The starting design is a nanobody that sits against a mostly helical face of its target, a response regulator from Methanoregulaceae.

Target sequence: MALILIVEDNETIADSLSFFVKNFARYNTLVANSAEVAYDTLRKGVIPDLIILDIRLPGMDGIDFLSKIHRDTRLKKIKVIIHSSLPVDKVREDLEKRNIFIHHILEKPSSPGDLIATIQEALKENRKE

Starting nanobody: QVQLQESGGGLVQSGGSLRLSCAASRNISIFFEIGWYRQAPGNQRELVASIISNGFTNYVDSVKGRFTISRDIAENTVYLQMNSLNPEDTAVYYCKGIRFREGRAYQYWGKGTQVTVSS

Backbone model:
Amino acid sequence: MALILIVEDNETIADSLSFFVKNFARYNTLVANSAEVAYDTLRKGVIPDLIILDIRLPGMDGIDFLSKIHRDTRLKKIKVIIHSSLPVDKVREDLEKRNIFIHHILEKPSSPGDLIATIQEALKENRKE
Amino acid sequence: QVQLQESGGGLVQSGGSLRLSCAASRNISIFFEIGWYRQAPGNQRELVASIISNGFTNYVDSVKGRFTISRDIAENTVYLQMNSLNPEDTAVYYCKGIRFREGRAYQYWGKGTQVTVSS
């Protein structure tokens, strides 16, 4: 069963995402309410299959966090979905400046169905024809 | 073939109400989620409201308190009750269904219904 790390500082949003991922997608979840907590979790050896990441975080921002995991050979294989209040085009521009490519970007607010569909697509190495 | 059909659009005065219907050609229980999206000219299609299989509903902030999504399983129909309409609600409204089957997500779109709110 896949493990999904949710990095989100808004407690209400984090709880909603965790609820939907657990109860409708049937995955295990962890929540980190900051990029620092998320990175500490990874350093302690808790390696998720996928991260749902809010770019706009206090302290270490989400793009800084992505840069750190992208540089680490253990962590760069982790699938990432960006869940952002910024327009998709703006997020892609900011990532390109850092030479980072992320396939899956969901603009807030997203429906539970769209979230689950995106998680399944991001984990598509598990999909069979 | 699964099909969704919207109805109930039209012209309404500012402050008025309208109810949209999304009728499914099959039992709506096959859908994990049925939602309403809208698109004004020059804009991207945006989520308005959705209802998932267990009855949970979701709304974007701009419509909270004004719009209500509901479903009638016996009639295979999802409704969007729109109250306190204003000109910014003018758009083509689309019904979308999401079905999960064998690890895949299938999306079904209706053809849309025009809602025009006059001042």

Every structure and binding outcome here is computed, not measured. Numbering runs sequentially along each chain and follows no antibody scheme.

The binder's CDR1 loop rests Phe32 on the target's Phe24, Pro112, Gly113 and Ile116, while its Glu33 hydrogen-bonds to target Ser111 and the Gly113 backbone. CDR2 covers target Phe19, Phe24 and Pro112. CDR3 lies along the target helix carrying Asp114 and Ala117, and the binder's Lys96 and framework Tyr37 both engage that aspartate.

## Candidate 1

Suppose the binder had leucine in place of Ile52 and arginine in place of Gln107. Would it bind more poorly?

Prediction: No, it binds better.

Leu52 keeps isoleucine's contacts with target Phe24 and Pro112. In CDR3, glutamine only grazes target Asp114, whereas the positively charged arginine forms salt bridges with Asp114 and Glu121. That pairing is the likelier source of the gain, though neither edit is tested alone. Both carry forward into the current lead.

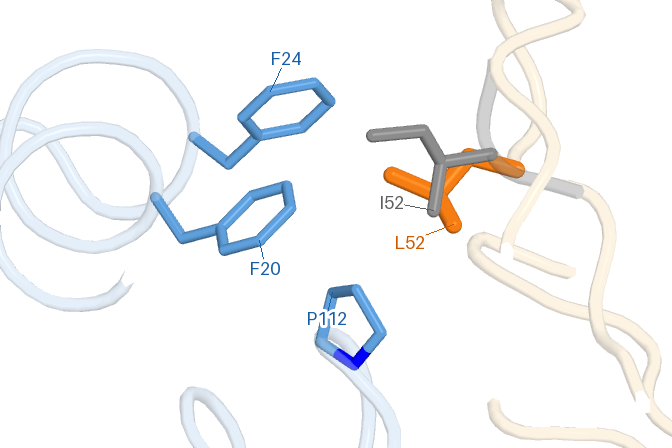
Leucine (orange) in place of Ile52 (gray), with target Phe20, Phe24 and Pro112 (blue). Each close-up shows one of several predicted models, with close polar atoms joined by dashes; a bond that most other predictions lack is treated as absent in the text.

## Candidate 2

Does binding rise with valine in place of Phe32, isoleucine in place of Glu33 and asparagine in place of Phe100?

Prediction: No, it falls steeply.

No reliable pose emerges. The edits remove two rings that lean on target Ile116 and a hydrogen-bonding carboxylate, any of which could matter.

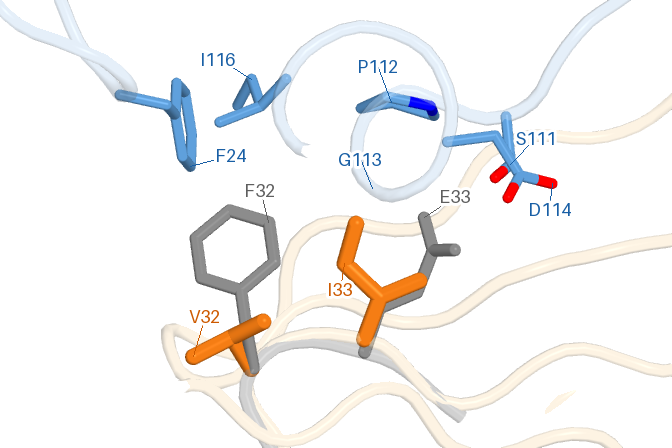
Val32 and Ile33 overlaid on the earlier pose, near target Phe24, Ser111 and Gly113.

## Candidate 3

Would you keep or drop a variant with methionine in place of Gly103 and asparagine in place of Arg107?

Prediction: Drop it; binding suffers badly.

Short, neutral Asn107 loses both salt bridges. Met103 gives up glycine's backbone hydrogen bond to target Lys124 and merely brushes Gln120, so CDR3 probably loosens its hold.

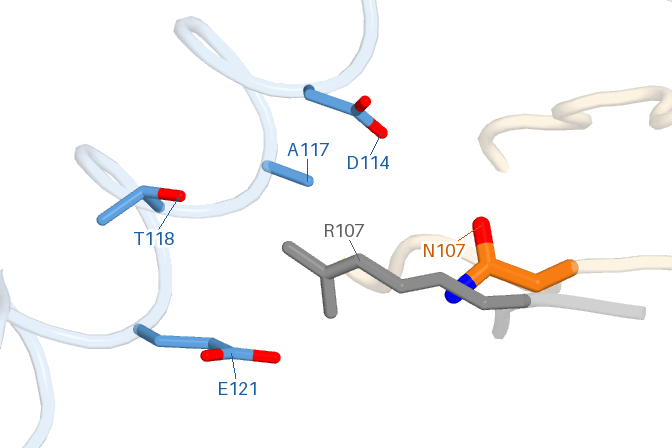
Asparagine in place of Arg107, with target Asp114 and Glu121.

## Candidate 4

How do tryptophan in place of Asn54 and isoleucine in place of Asn58 alter recognition of the target?

Prediction: Recognition worsens greatly.

Ile58 still meets target Pro112, and Trp54 reaches Phe20 as well as Phe24. However, the binder's Leu52 and Phe56 lose contacts with those rings, suggesting that tryptophan displaces its CDR2 neighbours.

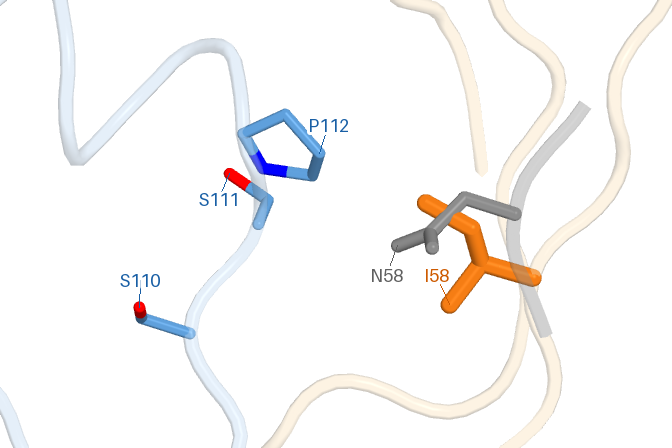
Isoleucine in place of Asn58, beside target Pro112.

## Candidate 5

Suppose we had histidine in place of Phe100 and asparagine in place of Arg107. Would the binder be poorer?

Prediction: Yes, far poorer.

Its placement is uncertain. A more polar ring replaces the one lying against target Ile116, Ala117 and Gln120, and arginine's charge is gone; both may contribute.

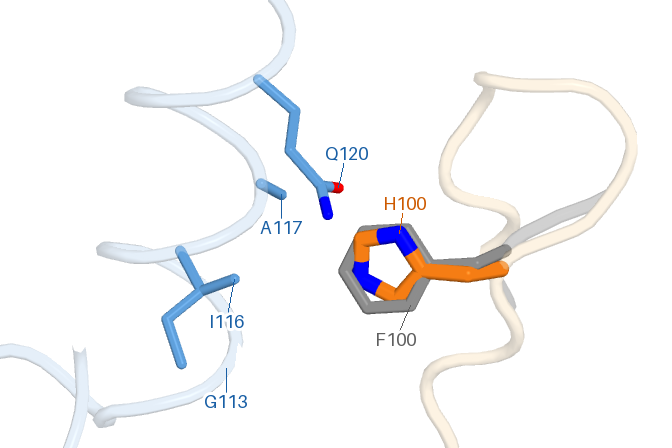
Histidine in place of Phe100, with target Ile116, Ala117 and Gln120.

## Candidate 6

Does binding rise with tryptophan in place of Leu52, valine in place of Asn58 and lysine in place of Arg104?

Prediction: No, it falls sharply.

Trp52 spreads onto target Phe20, Gly113 and Ile116, Val58 stays on Pro112, and Lys104 skims Glu121 instead of Lys124. Meanwhile, binder Phe100 leaves target Ala117 and binder Gly103 loses its hydrogen bond. Extra bulk in CDR2 may unsettle CDR3.

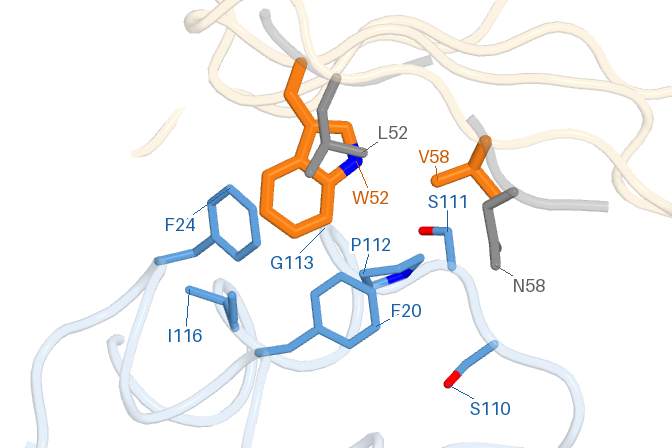
The new Trp52 and Val58, with target Phe20, Phe24 and Pro112.

## Candidate 7

Is a variant with valine in place of Ile98 and leucine in place of Arg107 worth keeping?

Prediction: Drop it; binding suffers heavily.

The smaller Val98 retains target Gly113 but loses Asp114, and uncharged Leu107 finds no lasting partner. Both edits withdraw from that aspartate, a plausible cause.

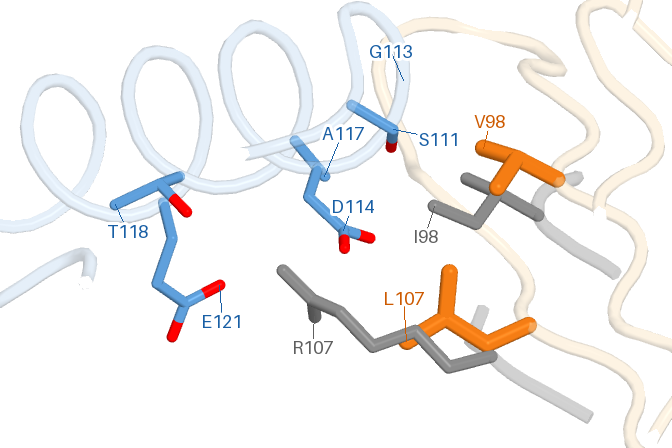
The new Val98 and Leu107, with target Gly113, Asp114 and Glu121.

## Candidate 8

How does recognition change with aspartate in place of Glu33, tyrosine in place of Asn58 and asparagine in place of Arg107?

Prediction: It becomes much worse.

Asp33 preserves glutamate's hydrogen bonds, and Tyr58 trades target Pro112 for Pro109. The clearest loss is the pair of salt bridges from binder position 107, although the other edits may share the blame.

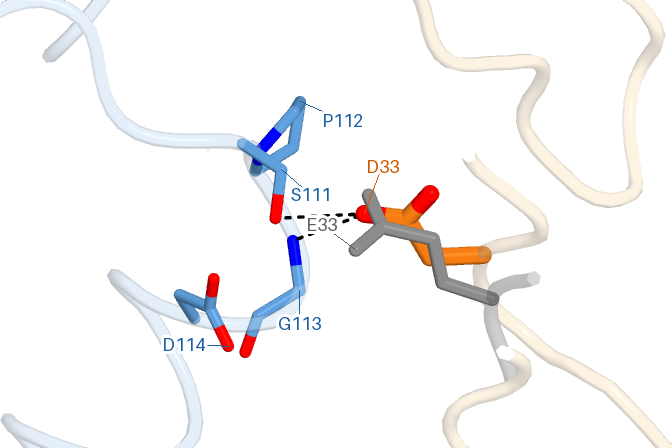
Aspartate in place of Glu33, with target Ser111 and Gly113.

## Candidate 9

Suppose the binder carried glutamate in place of Gly103 and histidine in place of Arg107. Would it be poorer?

Prediction: Yes, poorer.

Glu103 keeps the backbone bond to target Lys124. Histidine, shorter than arginine and mostly neutral, only grazes target Asp114, Ala117 and Glu121, so it seems a weak substitute.

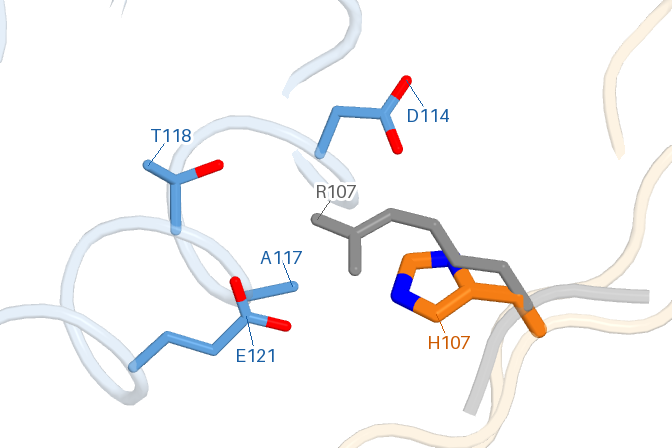
Histidine in place of Arg107, with target Asp114, Ala117 and Glu121.

## Candidate 10

Does binding rise with isoleucine in place of Leu52, isoleucine in place of Phe56 and leucine in place of Arg107?

Prediction: No, it falls a long way.

The nanobody shifts. Ile52 leaves target Phe24 and Pro112 for Phe20, which binder position 56 no longer holds, and Leu107 cannot form salt bridges. New backbone bonds to target Gln120 apparently fail to compensate.

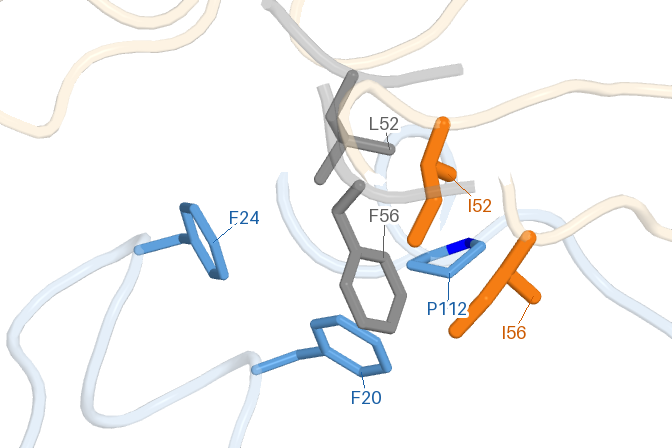
The new Ile52 and Ile56, with target Phe20, Phe24 and Pro112.

## Candidate 11

Would you keep tryptophan in place of both Gly103 and Arg104, plus asparagine in place of Arg107?

Prediction: Drop them; binding suffers severely.

With no dependable pose, the cause is unclear. Two bulky rings enter the stretch beside target Lys124, and CDR3 sheds two positive charges.

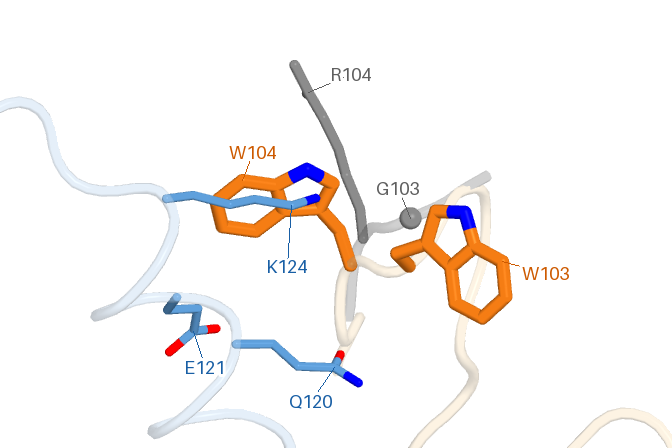
Trp103 and Trp104 overlaid on the earlier pose, near target Gln120, Glu121 and Lys124.

## Candidate 12

What do aspartate in place of Glu33 and tryptophan in place of Phe100 do to recognition?

Prediction: It worsens greatly.

Asp33 makes the same contacts as glutamate, while Trp100 keeps target Ala117 and Gln120 but misses Ile116. These modest differences do not explain so large a drop.

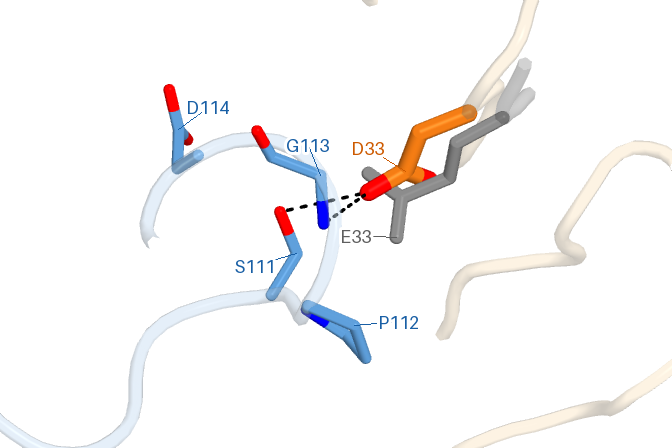
Aspartate in place of Glu33, beside target Ser111 and Gly113.

## Candidate 13

Suppose there were leucine in place of Glu33 and alanine in place of Leu52. Would binding be poorer?

Prediction: Yes, much poorer.

The binder cannot be placed reliably. Leucine's side chain cannot hydrogen-bond to target Ser111 or Gly113, and alanine is probably too small to span Phe24 and Pro112.

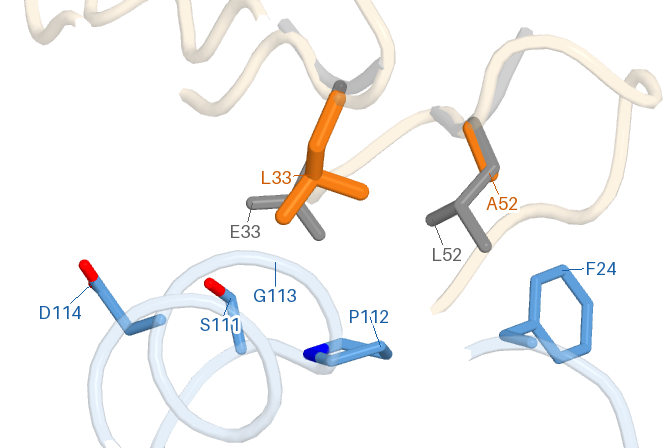
Leu33 and Ala52 overlaid on the earlier pose, near target Phe24, Ser111 and Pro112.

## Candidate 14

Does binding rise with alanine in place of Leu52 and leucine in place of Arg107?

Prediction: No, it drops steeply.

The pose is again unresolved. The edits presumably weaken two separate holds, the packing against target Phe24 and the charge pairing with Asp114 and Glu121.

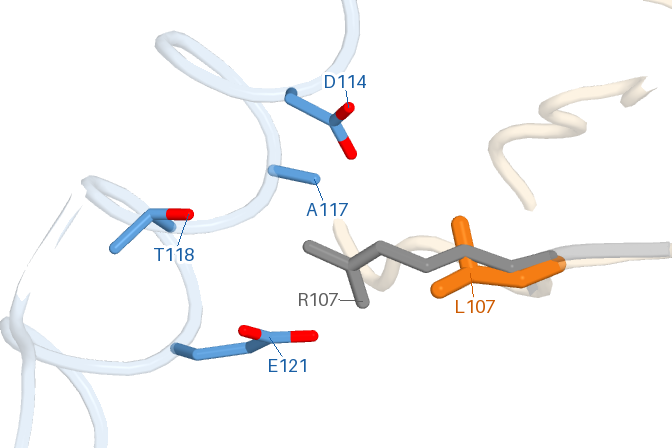
Leucine in place of Arg107, overlaid on the earlier pose near target Asp114 and Glu121.

## Candidate 15

Would you keep or drop arginine in place of Ser50 with phenylalanine in place of Leu52?

Prediction: Drop them; binding suffers badly.

In the current lead, little Ser50 lies just within reach of target Ser111 and Pro112. Two larger side chains might crowd this spot, but there is no trustworthy pose to check.

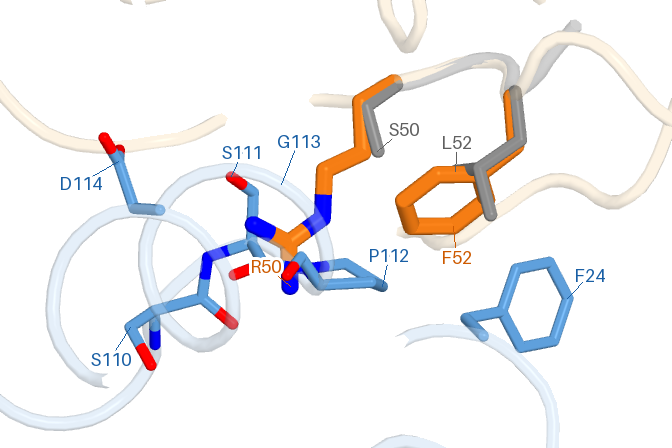
Arg50 and Phe52 overlaid on the earlier pose, near target Phe24, Ser111 and Pro112.

## Candidate 16

How does recognition respond to valine in place of Glu33, isoleucine in place of Asn58 and glutamate in place of Gly103?

Prediction: It worsens sharply.

No clear pose forms. Ile58 and Glu103 each appear in earlier candidates that retain one, so suspicion falls on Val33, which lacks glutamate's hydrogen-bonding group.

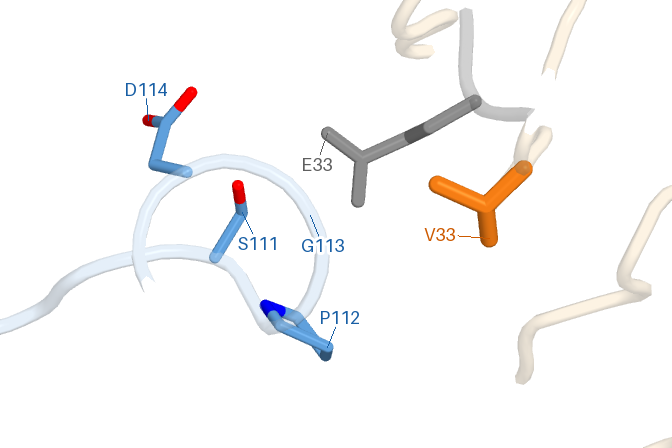
Valine in place of Glu33, with target Ser111 and Gly113.

## Candidate 17

Suppose we had tyrosine in place of Phe56 and proline in place of Arg107. Would the binder be poorer?

Prediction: Yes, poorer.

Tyr56 maintains the aromatic contact with target Phe20. Pro107 makes no stable contact, so the missing salt bridges are the likelier cause.

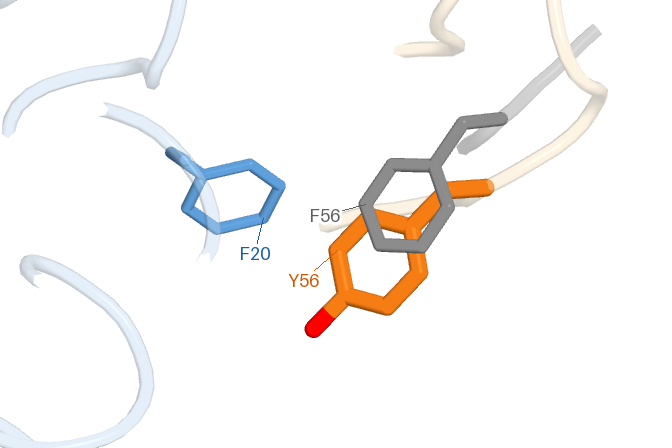
Tyrosine in place of Phe56, beside target Phe20.

## Candidate 18

Does binding rise with tyrosine in place of Asn58, leucine in place of Phe100 and proline in place of Arg104?

Prediction: Yes, it rises.

Tyr58 keeps target Pro112 and adds Phe20, while Leu100 retains only Ala117. Where arginine just brushes target Lys124, Pro104 rests on Glu121, which gains a hydrogen bond from the backbone of binder Ala105.

Wider aromatic packing and a stiffer CDR3 may outweigh the losses, which include binder Phe32's contact with target Phe24 and binder Gly103's hydrogen bond. No edit can be credited alone, and all three carry forward.

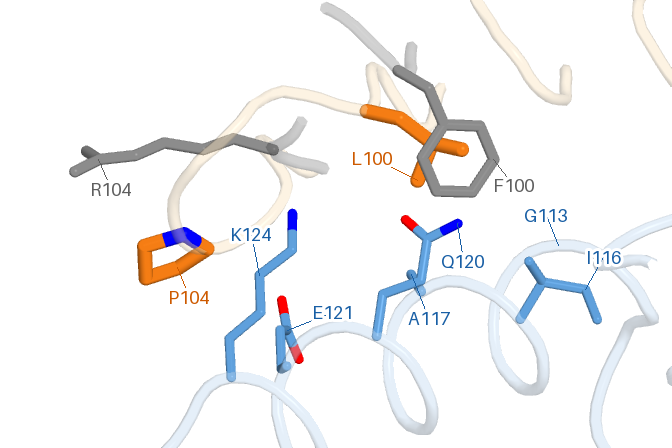
The new Leu100 and Pro104, with target Ala117, Glu121 and Lys124.

## What this target wants

Candidate 18 is the best design overall. It combines Leu52, Tyr58, Leu100, Pro104 and Arg107 in a confidently modelled interface and is predicted to bind far better than the start.

Final sequence: QVQLQESGGGLVQSGGSLRLSCAASRNISIFFEIGWYRQAPGNQRELVASILSNGFTYYVDSVKGRFTISRDIAENTVYLQMNSLNPEDTAVYYCKGIRLREGPAYRYWGKGTQVTVSS

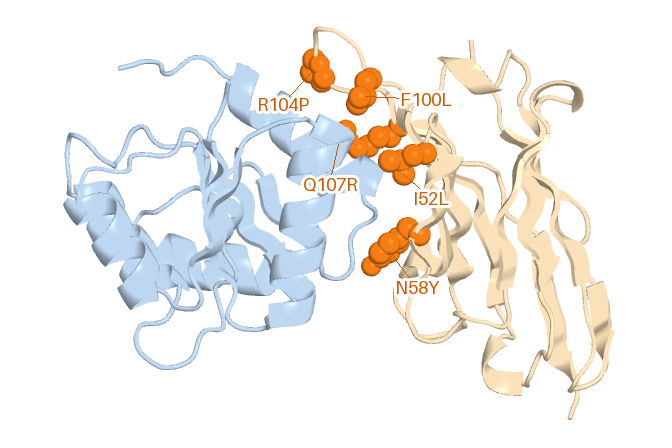
The final complex, with the target pale blue, the binder pale orange and side chains that differ from the start as orange spheres.

The predictions favor positive charge facing target Asp114 and Glu121, supplied by the binder's Arg107 with Lys96 alongside. They also favor glutamate at binder position 33, hydrogen-bonding to target Ser111 and Gly113. Over the target's hydrophobic patch of Phe19, Phe20, Phe24 and Pro112, they prefer a medium-sized Leu52 with aromatic rings at binder positions 56 and 58. The binder's nonpolar Phe32, Ile98, Leu100 and Pro104 complete the packing along the helix.

The changes to avoid are replacing Arg107, making position 33 hydrophobic, putting alanine or a large ring at 52, and adding bulk at 50 or 54. Every candidate with one of these is predicted to bind worse, though each also carries other edits, so the individual lessons remain inferences.